# Reading a minibinder interface on a Haladaptatus SprT-like protein

The surface covered by this binder, on a SprT-like domain-containing protein from an unclassified Haladaptatus, is rich in arginine and histidine, with patches of aromatic and aliphatic side chains. The 69-residue minibinder meets it mainly through its second and third helices.

Target sequence: MGPETRDELLDAAERYARTVPIPVDFERIEWECSDRAVRRAGACLYDHRTEQVTIRLTWEAYRSFGWDEFTGTIRHELVHAWEFQRFSESGHGRRFKAKARELDAPRHCRSFADARLRLVCSSCDWEARRFRASEAVKRPAERRCGSCGSRYRVEHVESGRRWRTHAGYLVARRKLDGDW

Starting binder: MKKKITAKELVEKVLEQKPGVKDLEEAEDVAEDVLAFKYPGISSEEVKEDLLEDFENNYQYLKEKYLER

Modelled complex:
Amino acid sequence: MGPETRDELLDAAERYARTVPIPVDFERIEWECSDRAVRRAGACLYDHRTEQVTIRLTWEAYRSFGWDEFTGTIRHELVHAWEFQRFSESGHGRRFKAKARELDAPRHCRSFADARLRLVCSSCDWEARRFRASEAVKRPAERRCGSCGSRYRVEHVESGRRWRTHAGYLVARRKLDGDW
Amino acid sequence: MKKKITAKELVEKVLEQKPGVKDLEEAEDVAEDVLAFKYPGISSEEVKEDLLEDFENNYQYLKEKYLER
């Protein structure tokens, strides 16, 4: 039976990480668990001022993947931690890919959640996914499709509500309330 | 098709489009708008997600370098 709480996940993840053959300074890594509606299973954040590395793990991704699959996310983030600690920068270039291969880590951070919102062109097949209400979501009439320049609508995926204007956004937000 | 964009260039475009961006979450929202409306030719979700991950992981550093210019 795998971790059953967020604190258990963090403890298990750190214990697992210390078994991975990668030369990081674990005493300078902070671990945190996130419940935010994000698309990625994990993140590795670096503060250049303090040289602090933080590995953020997404609770819902762990619950969706299961422990064995989720260890790949941990290995992926450890490669970033190694790059930050050693080189003060990290990306998905040749260096990252070579270390990831050594550790049998996925080269891409997995997406696990469907976007809450869609931008849909009225004329072509252009679509864009959104997790939060950016200006393009709030004020669609002030922009045009990125591909063909036509108007587009915004759709809240779960409810099917749609709008093309700021006023429409405000109505949809009010009607959905906690179901946003 | 639009040319490829790096995380550094994406941070620069975000700060040009919304200089008063308050935090990383808002910066990510603006970044997704930049990609969707100005770079619709990015076809691979894996490439886009790597770019956005690089953006998130390096945002504070790249923002600080941009503001020092």

Binder helix 2 runs past the target's R39, R130 and R132 toward W126. Helix 3 faces the target's H76, H80 and H92 and the strand containing L45. All structures and shifts in binding here are computed, and none is confirmed by measurement. Each candidate is made from, and compared with, the best design so far, called the working design.

## 1. E to Y at position 56

In helix 3, binder E56 forms salt bridges with target R40 and R56 and touches L45. With tyrosine, computed binding goes up, and this becomes the working design. The ring rests against target R40, A43 and L45, and the residue hydrogen-bonds to R56. Broader packing probably outweighs the lost charge pairs.

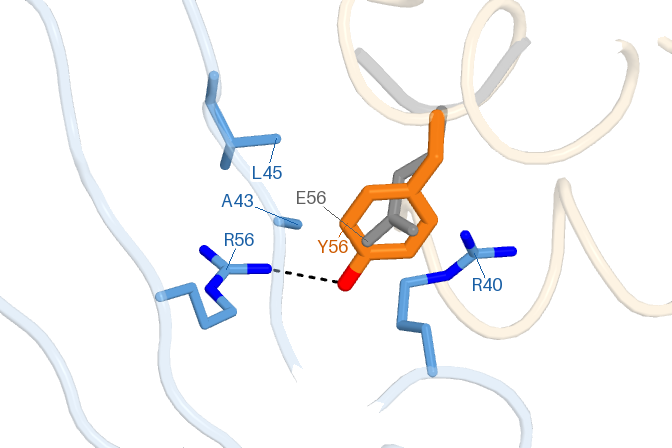
E to Y at position 56 beside target R40, A43, L45 and R56, with the old side chain gray, the new one orange and target residues blue. These views use one predicted model apiece and draw its polar contacts as dashes; the text follows the consensus of the predictions, so the two can differ.

## 2. D to K at position 50

Binder D50, in helix 3, touches target H92, pairs with R107 and hydrogen-bonds to H108. The change is expected to hurt and is dropped. Lysine keeps only contact with H108 and approaches target K97, so repulsion likely replaces attraction.

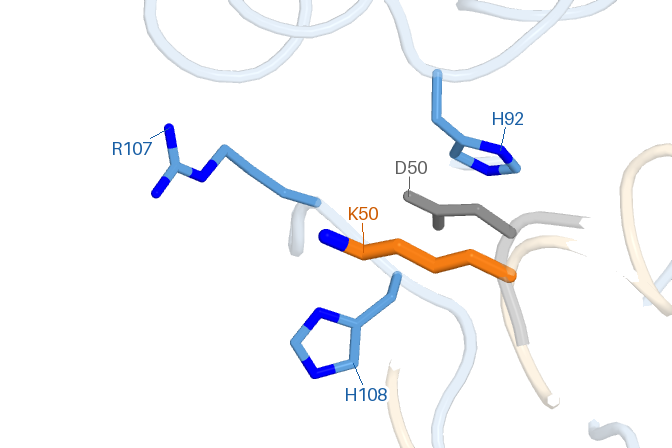
D to K at position 50, with target H92, R107 and H108.

## 3. Y to D at position 56, E to D at position 64

Binder Y56 covers the target patch around L45, while E64, farther along helix 3, pairs with target R49. The calculation disfavors this candidate. D56 has only a salt bridge to target R40, and D64 has no lasting contact. Either shortened side chain could be responsible.

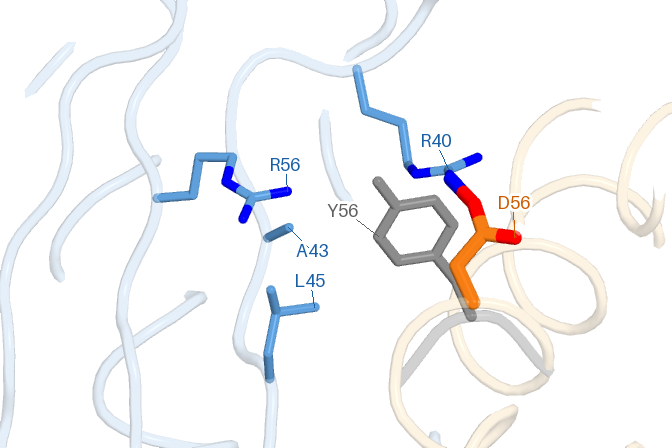
Y to D at position 56, with target R40, A43, L45 and R56.

## 4. D to E at position 29, E to D at position 46

Binder D29, in helix 2, pairs with target R132, and E46, in helix 3, touches H108. Computed binding is about the same, so the working design stays. E29 keeps the salt bridge, and D46 touches target R107 and H108. Preserving both charges may explain the tolerance.

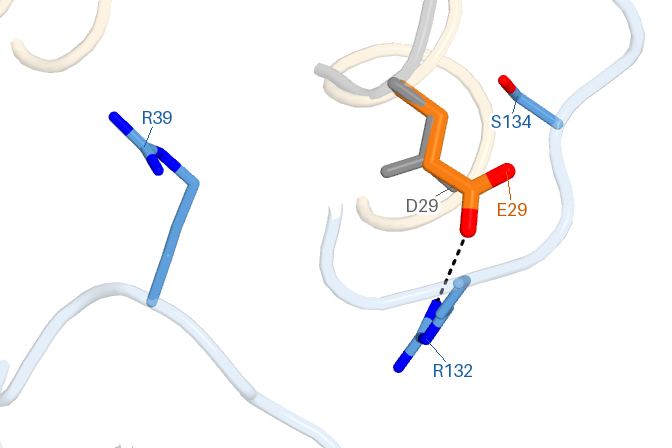
D to E at position 29, with target R39, R132 and S134.

## 5. F to Y at position 37, E to K at position 53

Binder F37, in helix 2, nestles among target L119, W126, A136, R143, R144 and Y152. Binder E53, in helix 3, hydrogen-bonds to target H76, H80 and H92, close to the like-charged E77. The modelled interface deteriorates sharply. Y37 only grazes target R144 and G146. K53 pairs with E77 and bonds to H76 and the G42 backbone, but loses the bonds to H80 and H92. Disruption at either site could account for the drop.

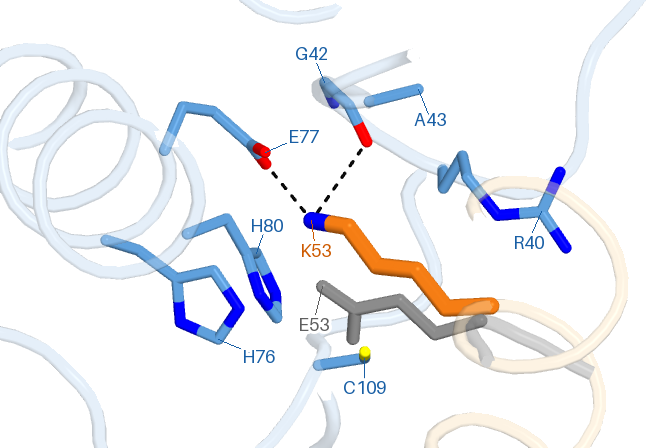
E to K at position 53, with target residues including H76, E77 and H80.

## 6. E to G at position 46, Y to E at position 56

Binder E46 leans on target H108, and Y56 on R40, A43 and L45. This pair is inferior by the score. Glycine hardly reaches H108, while E56 recovers its salt bridges but lacks the ring's packing. That reversal of candidate 1 plausibly contributes, and glycine may also loosen the helix.

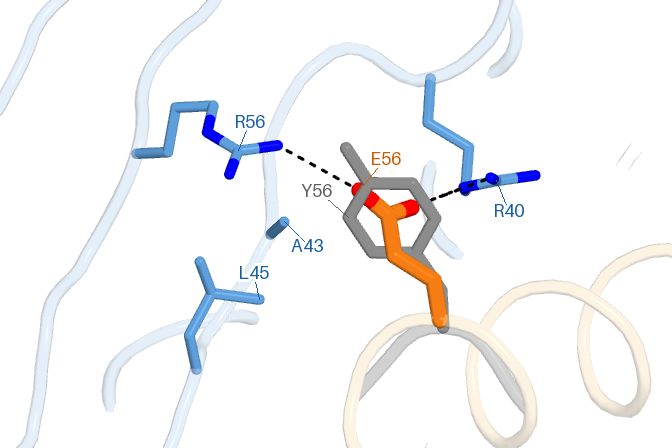
Y to E at position 56, with target R40, A43, L45 and R56.

## 7. N to V at position 57

In helix 3, binder N57 touches target C44 and F84 and hydrogen-bonds to the C44 backbone. Computed binding goes down. Valine retains only the F84 contact, and neighboring binder N58 loses its own. The polar amide seems to matter, since valine's side chain cannot hydrogen-bond.

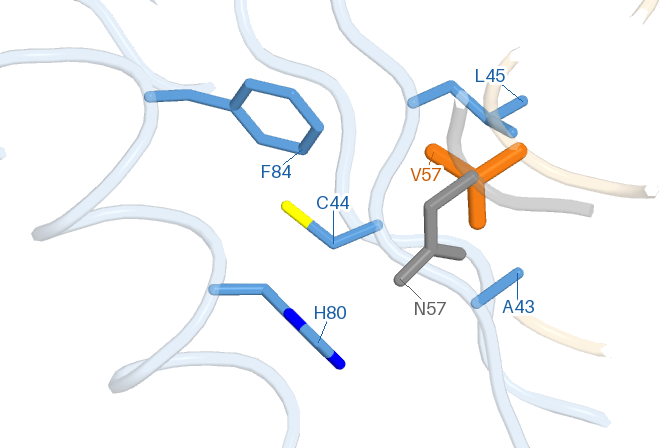
N to V at position 57, with target residues including C44 and F84.

## 8. L to K at position 24, P to T at position 40

Binder L24, in helix 2, brushes target L45 and R56, and the loop residue P40 rests on G146 and S147. The calculation strongly disfavors the pair. It finds no reliable placement for the binder, so new contacts cannot be read and the cause remains open.

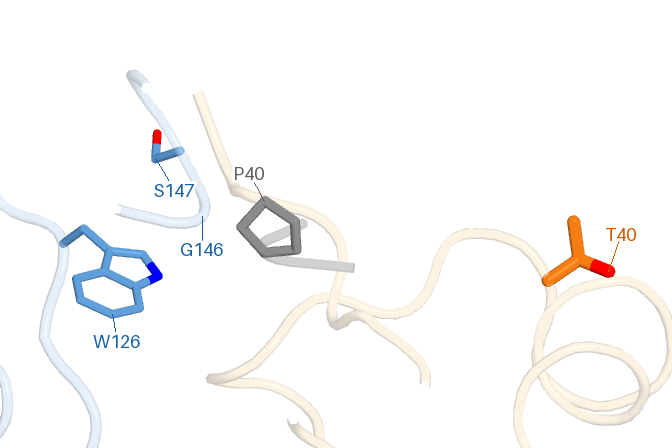
P to T at position 40, laid onto the working design's pose, with target W126, G146 and S147.

## 9. A to L at position 36, E to R at position 49

Binder A36, in helix 2, makes a backbone hydrogen bond to target W126, while E49, in helix 3, scarcely meets H108. The modelled interface improves, and both changes enter the working design. L36 lies against target W126 and A128, R49 rests on H108, and binder N57 gains a backbone bond to target Y46. Fuller packing is a likely reason, though neither change is tested alone.

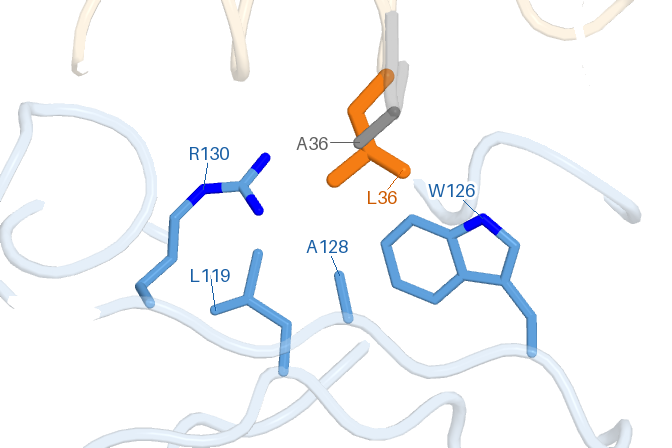
A to L at position 36, with target L119, W126, A128 and R130.

## 10. E to L at position 46

Binder E46 now forms a salt bridge with target R107. Leucine leaves computed binding essentially unchanged and is not adopted. It makes only glancing contact with target H108, suggesting that the salt bridge contributes little.

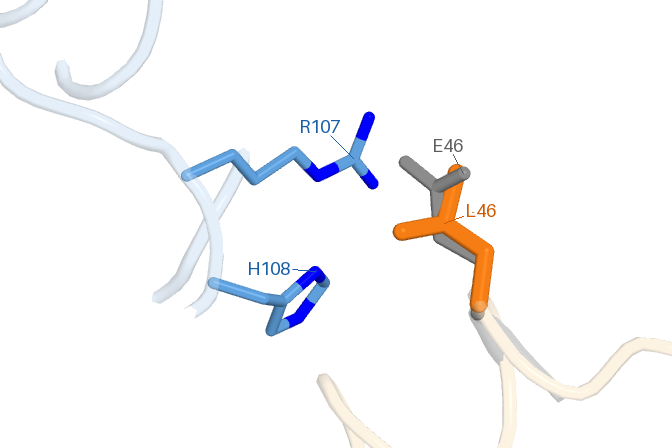
E to L at position 46, with target R107 and H108.

## 11. L to N at position 36, Y to M at position 56

Binder L36 covers target W126 and A128, and Y56 combines packing with its bond to target R56. Together the changes are expected to hurt. N36 touches A128 but meets W126 only through a backbone bond, and M56 just skims target R40, L45 and R56. Thinner packing at both sites probably explains the loss.

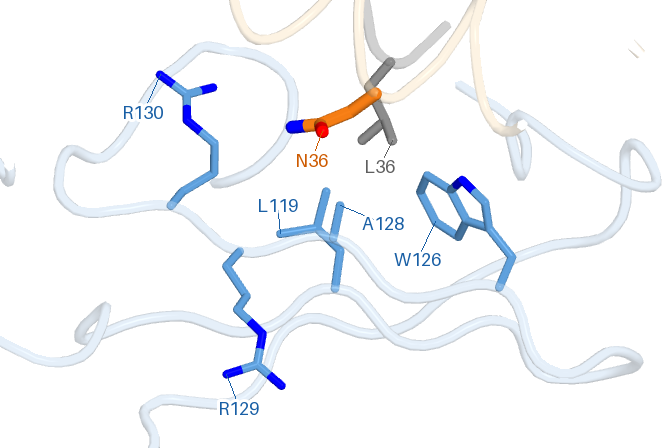
L to N at position 36, with target residues including W126 and A128.

## 12. E to Y at position 25, F to W at position 37

Binder E25, in helix 2, touches target R36 and A37 and pairs with R132, while F37 fills the pocket by W126. Computed binding falls. Y25 keeps only the R36 contact, whereas W37 retains most pocket contacts and bonds to the target's R144 backbone. The lost salt bridge or the larger ring could be the cost.

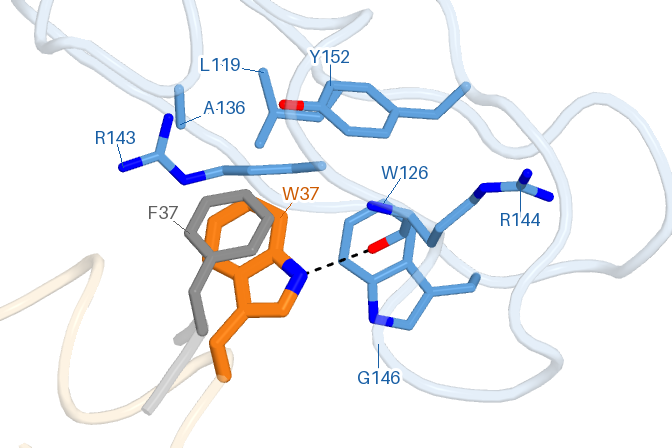
F to W at position 37, with target residues including L119, W126, R143 and Y152.

## 13. E to D at position 32, Y to T at position 61

Binder E32, in helix 2, pairs with target R39 and R130, and Y61, in helix 3, lies against target H48 and R49. The calculation favors this candidate, making it the working design. D32 keeps both salt bridges and adds packing on R130. T61 hydrogen-bonds to the backbone of target Y46 and H48, and binder Q60 and K65 gain contacts nearby. Shorter side chains may allow a closer fit, but their separate effects are unknown.

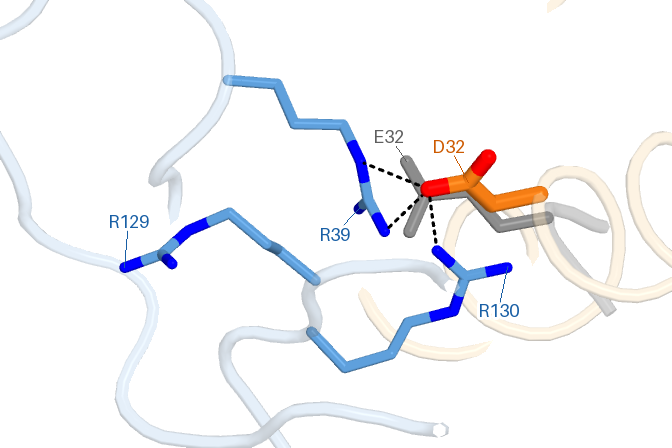
E to D at position 32, with target R39, R129 and R130.

## 14. L to E at position 36, E to R at position 53

Binder L36 sits on target W126 and A128, and E53 bonds to the histidine cluster. Computed binding drops steeply. E36 keeps its packing and adds a bond to W126 and a salt bridge to target R130. R53 pairs with target E77 but loses the histidine bonds and approaches the positive R40. As in candidate 5, a base at 53 is a plausible culprit, though not an isolated one.

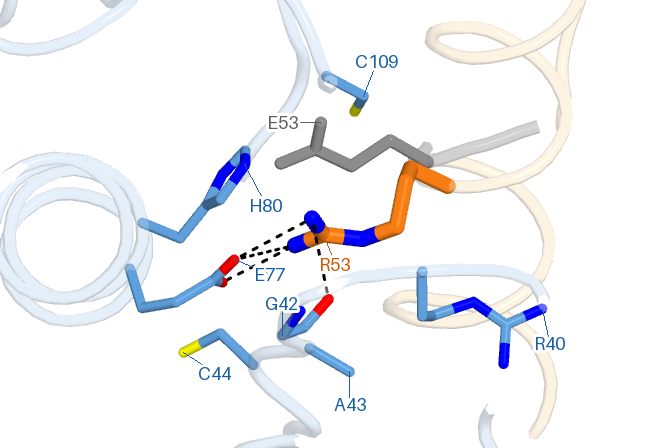
E to R at position 53, with target residues including R40, E77 and H80.

## 15. E to Q at position 46, N to A at position 58

Binder E46 touches target H108, and N58, in helix 3, touches F84. The candidate is far inferior by the score. Q46 adds a hydrogen bond to H108, while A58 loses steady contact and binder N57 stops packing against target C44. The tolerance of position 46 casts suspicion on 58, although these small contact losses hardly explain so large a drop.

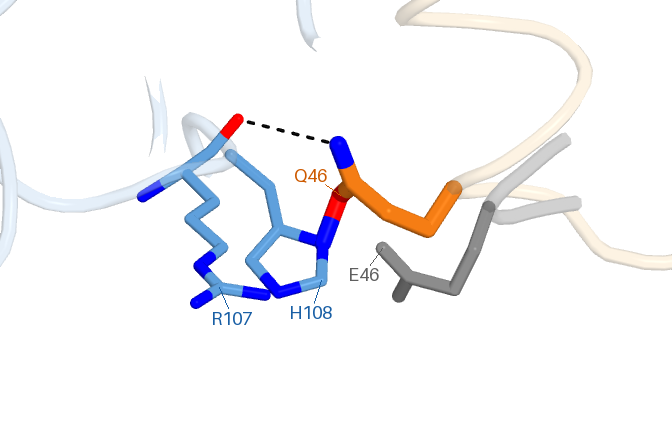
E to Q at position 46, with target R107 and H108.

## 16. F to L at position 37, Y to D at position 56

Binder F37 occupies its pocket, and Y56 covers the patch around target L45. The modelled interface deteriorates greatly. L37 reaches only target W126 and R143, and D56 pairs with R39 and R40 but leaves A43 and L45. The salt bridges apparently cannot offset the combined loss of packing.

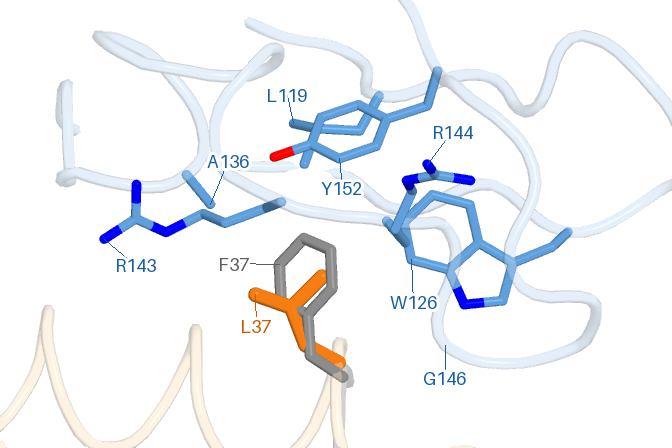
F to L at position 37, with target residues including W126, R143 and Y152.

## 17. F to I at position 37, E to I at position 64

Binder F37 has its full pocket contacts, while E64 touches target R49 near the like-charged D47. Computed binding holds roughly level, and neither change is kept. I37 contacts only target R143, and I64 rests on H48 and R49. Relief of repulsion at 64 may offset a loss at 37, or the ring may matter less than its contacts suggest.

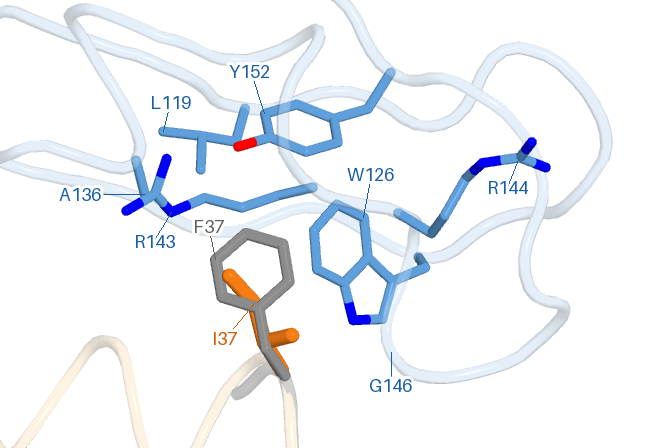
F to I at position 37, with target residues including W126, R143 and Y152.

## 18. E to F at position 46

Binder E46 again rests on target H108. Phenylalanine is expected neither to help nor to hurt, so the working design stands. The ring touches both R107 and H108 on the target, but extra contact here seems to add little.

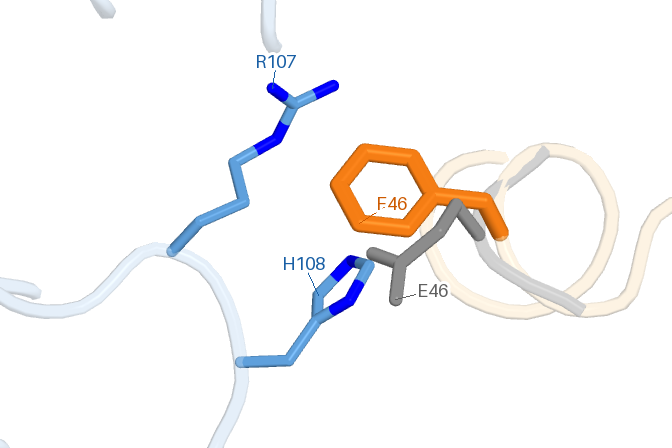
E to F at position 46, with target R107 and H108.

## What the target wants from a binder

The best design is candidate 13, which carries D32, L36, R49, Y56 and T61. Its modelled interface is confident, and its predicted binding is far better than the starting design's.

Final binder: MKKKITAKELVEKVLEQKPGVKDLEEAEDVADDVLLFKYPGISSEEVKRDLLEDFYNNYQTLKEKYLER

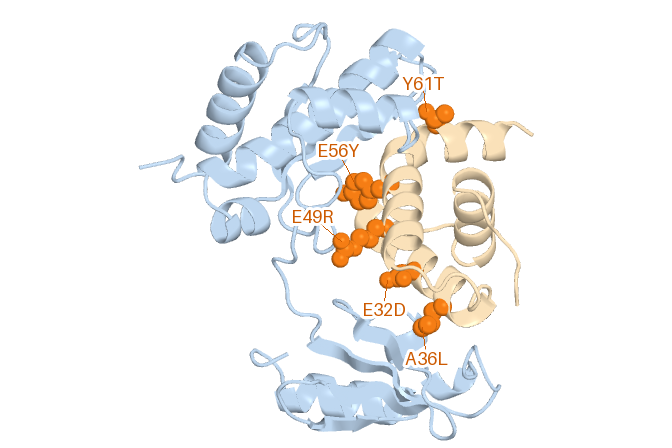
The whole final complex, with the target pale blue, the binder pale orange and side chains differing from the start as orange spheres.

Along binder helix 2, the predictions favor acids facing the target's R39, R130 and R132, followed by hydrophobic residues near W126. Leucine at 36 and aspartate at 32 each arrive with a partner change, so their credit is shared. Phenylalanine is the best-supported choice at 37, though isoleucine is tolerated alongside I64.

On binder helix 3, the clearest predicted preferences are tyrosine at 56 for packing, aspartate at 50 near target R107, and asparagine at 57 for the target's C44 backbone. Evidence from paired changes also supports glutamate at 53 among the histidines, R49, N58 and a small hydrogen-bonding residue at 61. Position 46 accepts quite different side chains.

The predictions advise against positive charge at binder position 50 and probably 53, valine at 57, changing L24 and P40 together to lysine and threonine, and trading the ring at 56 for a salt bridge.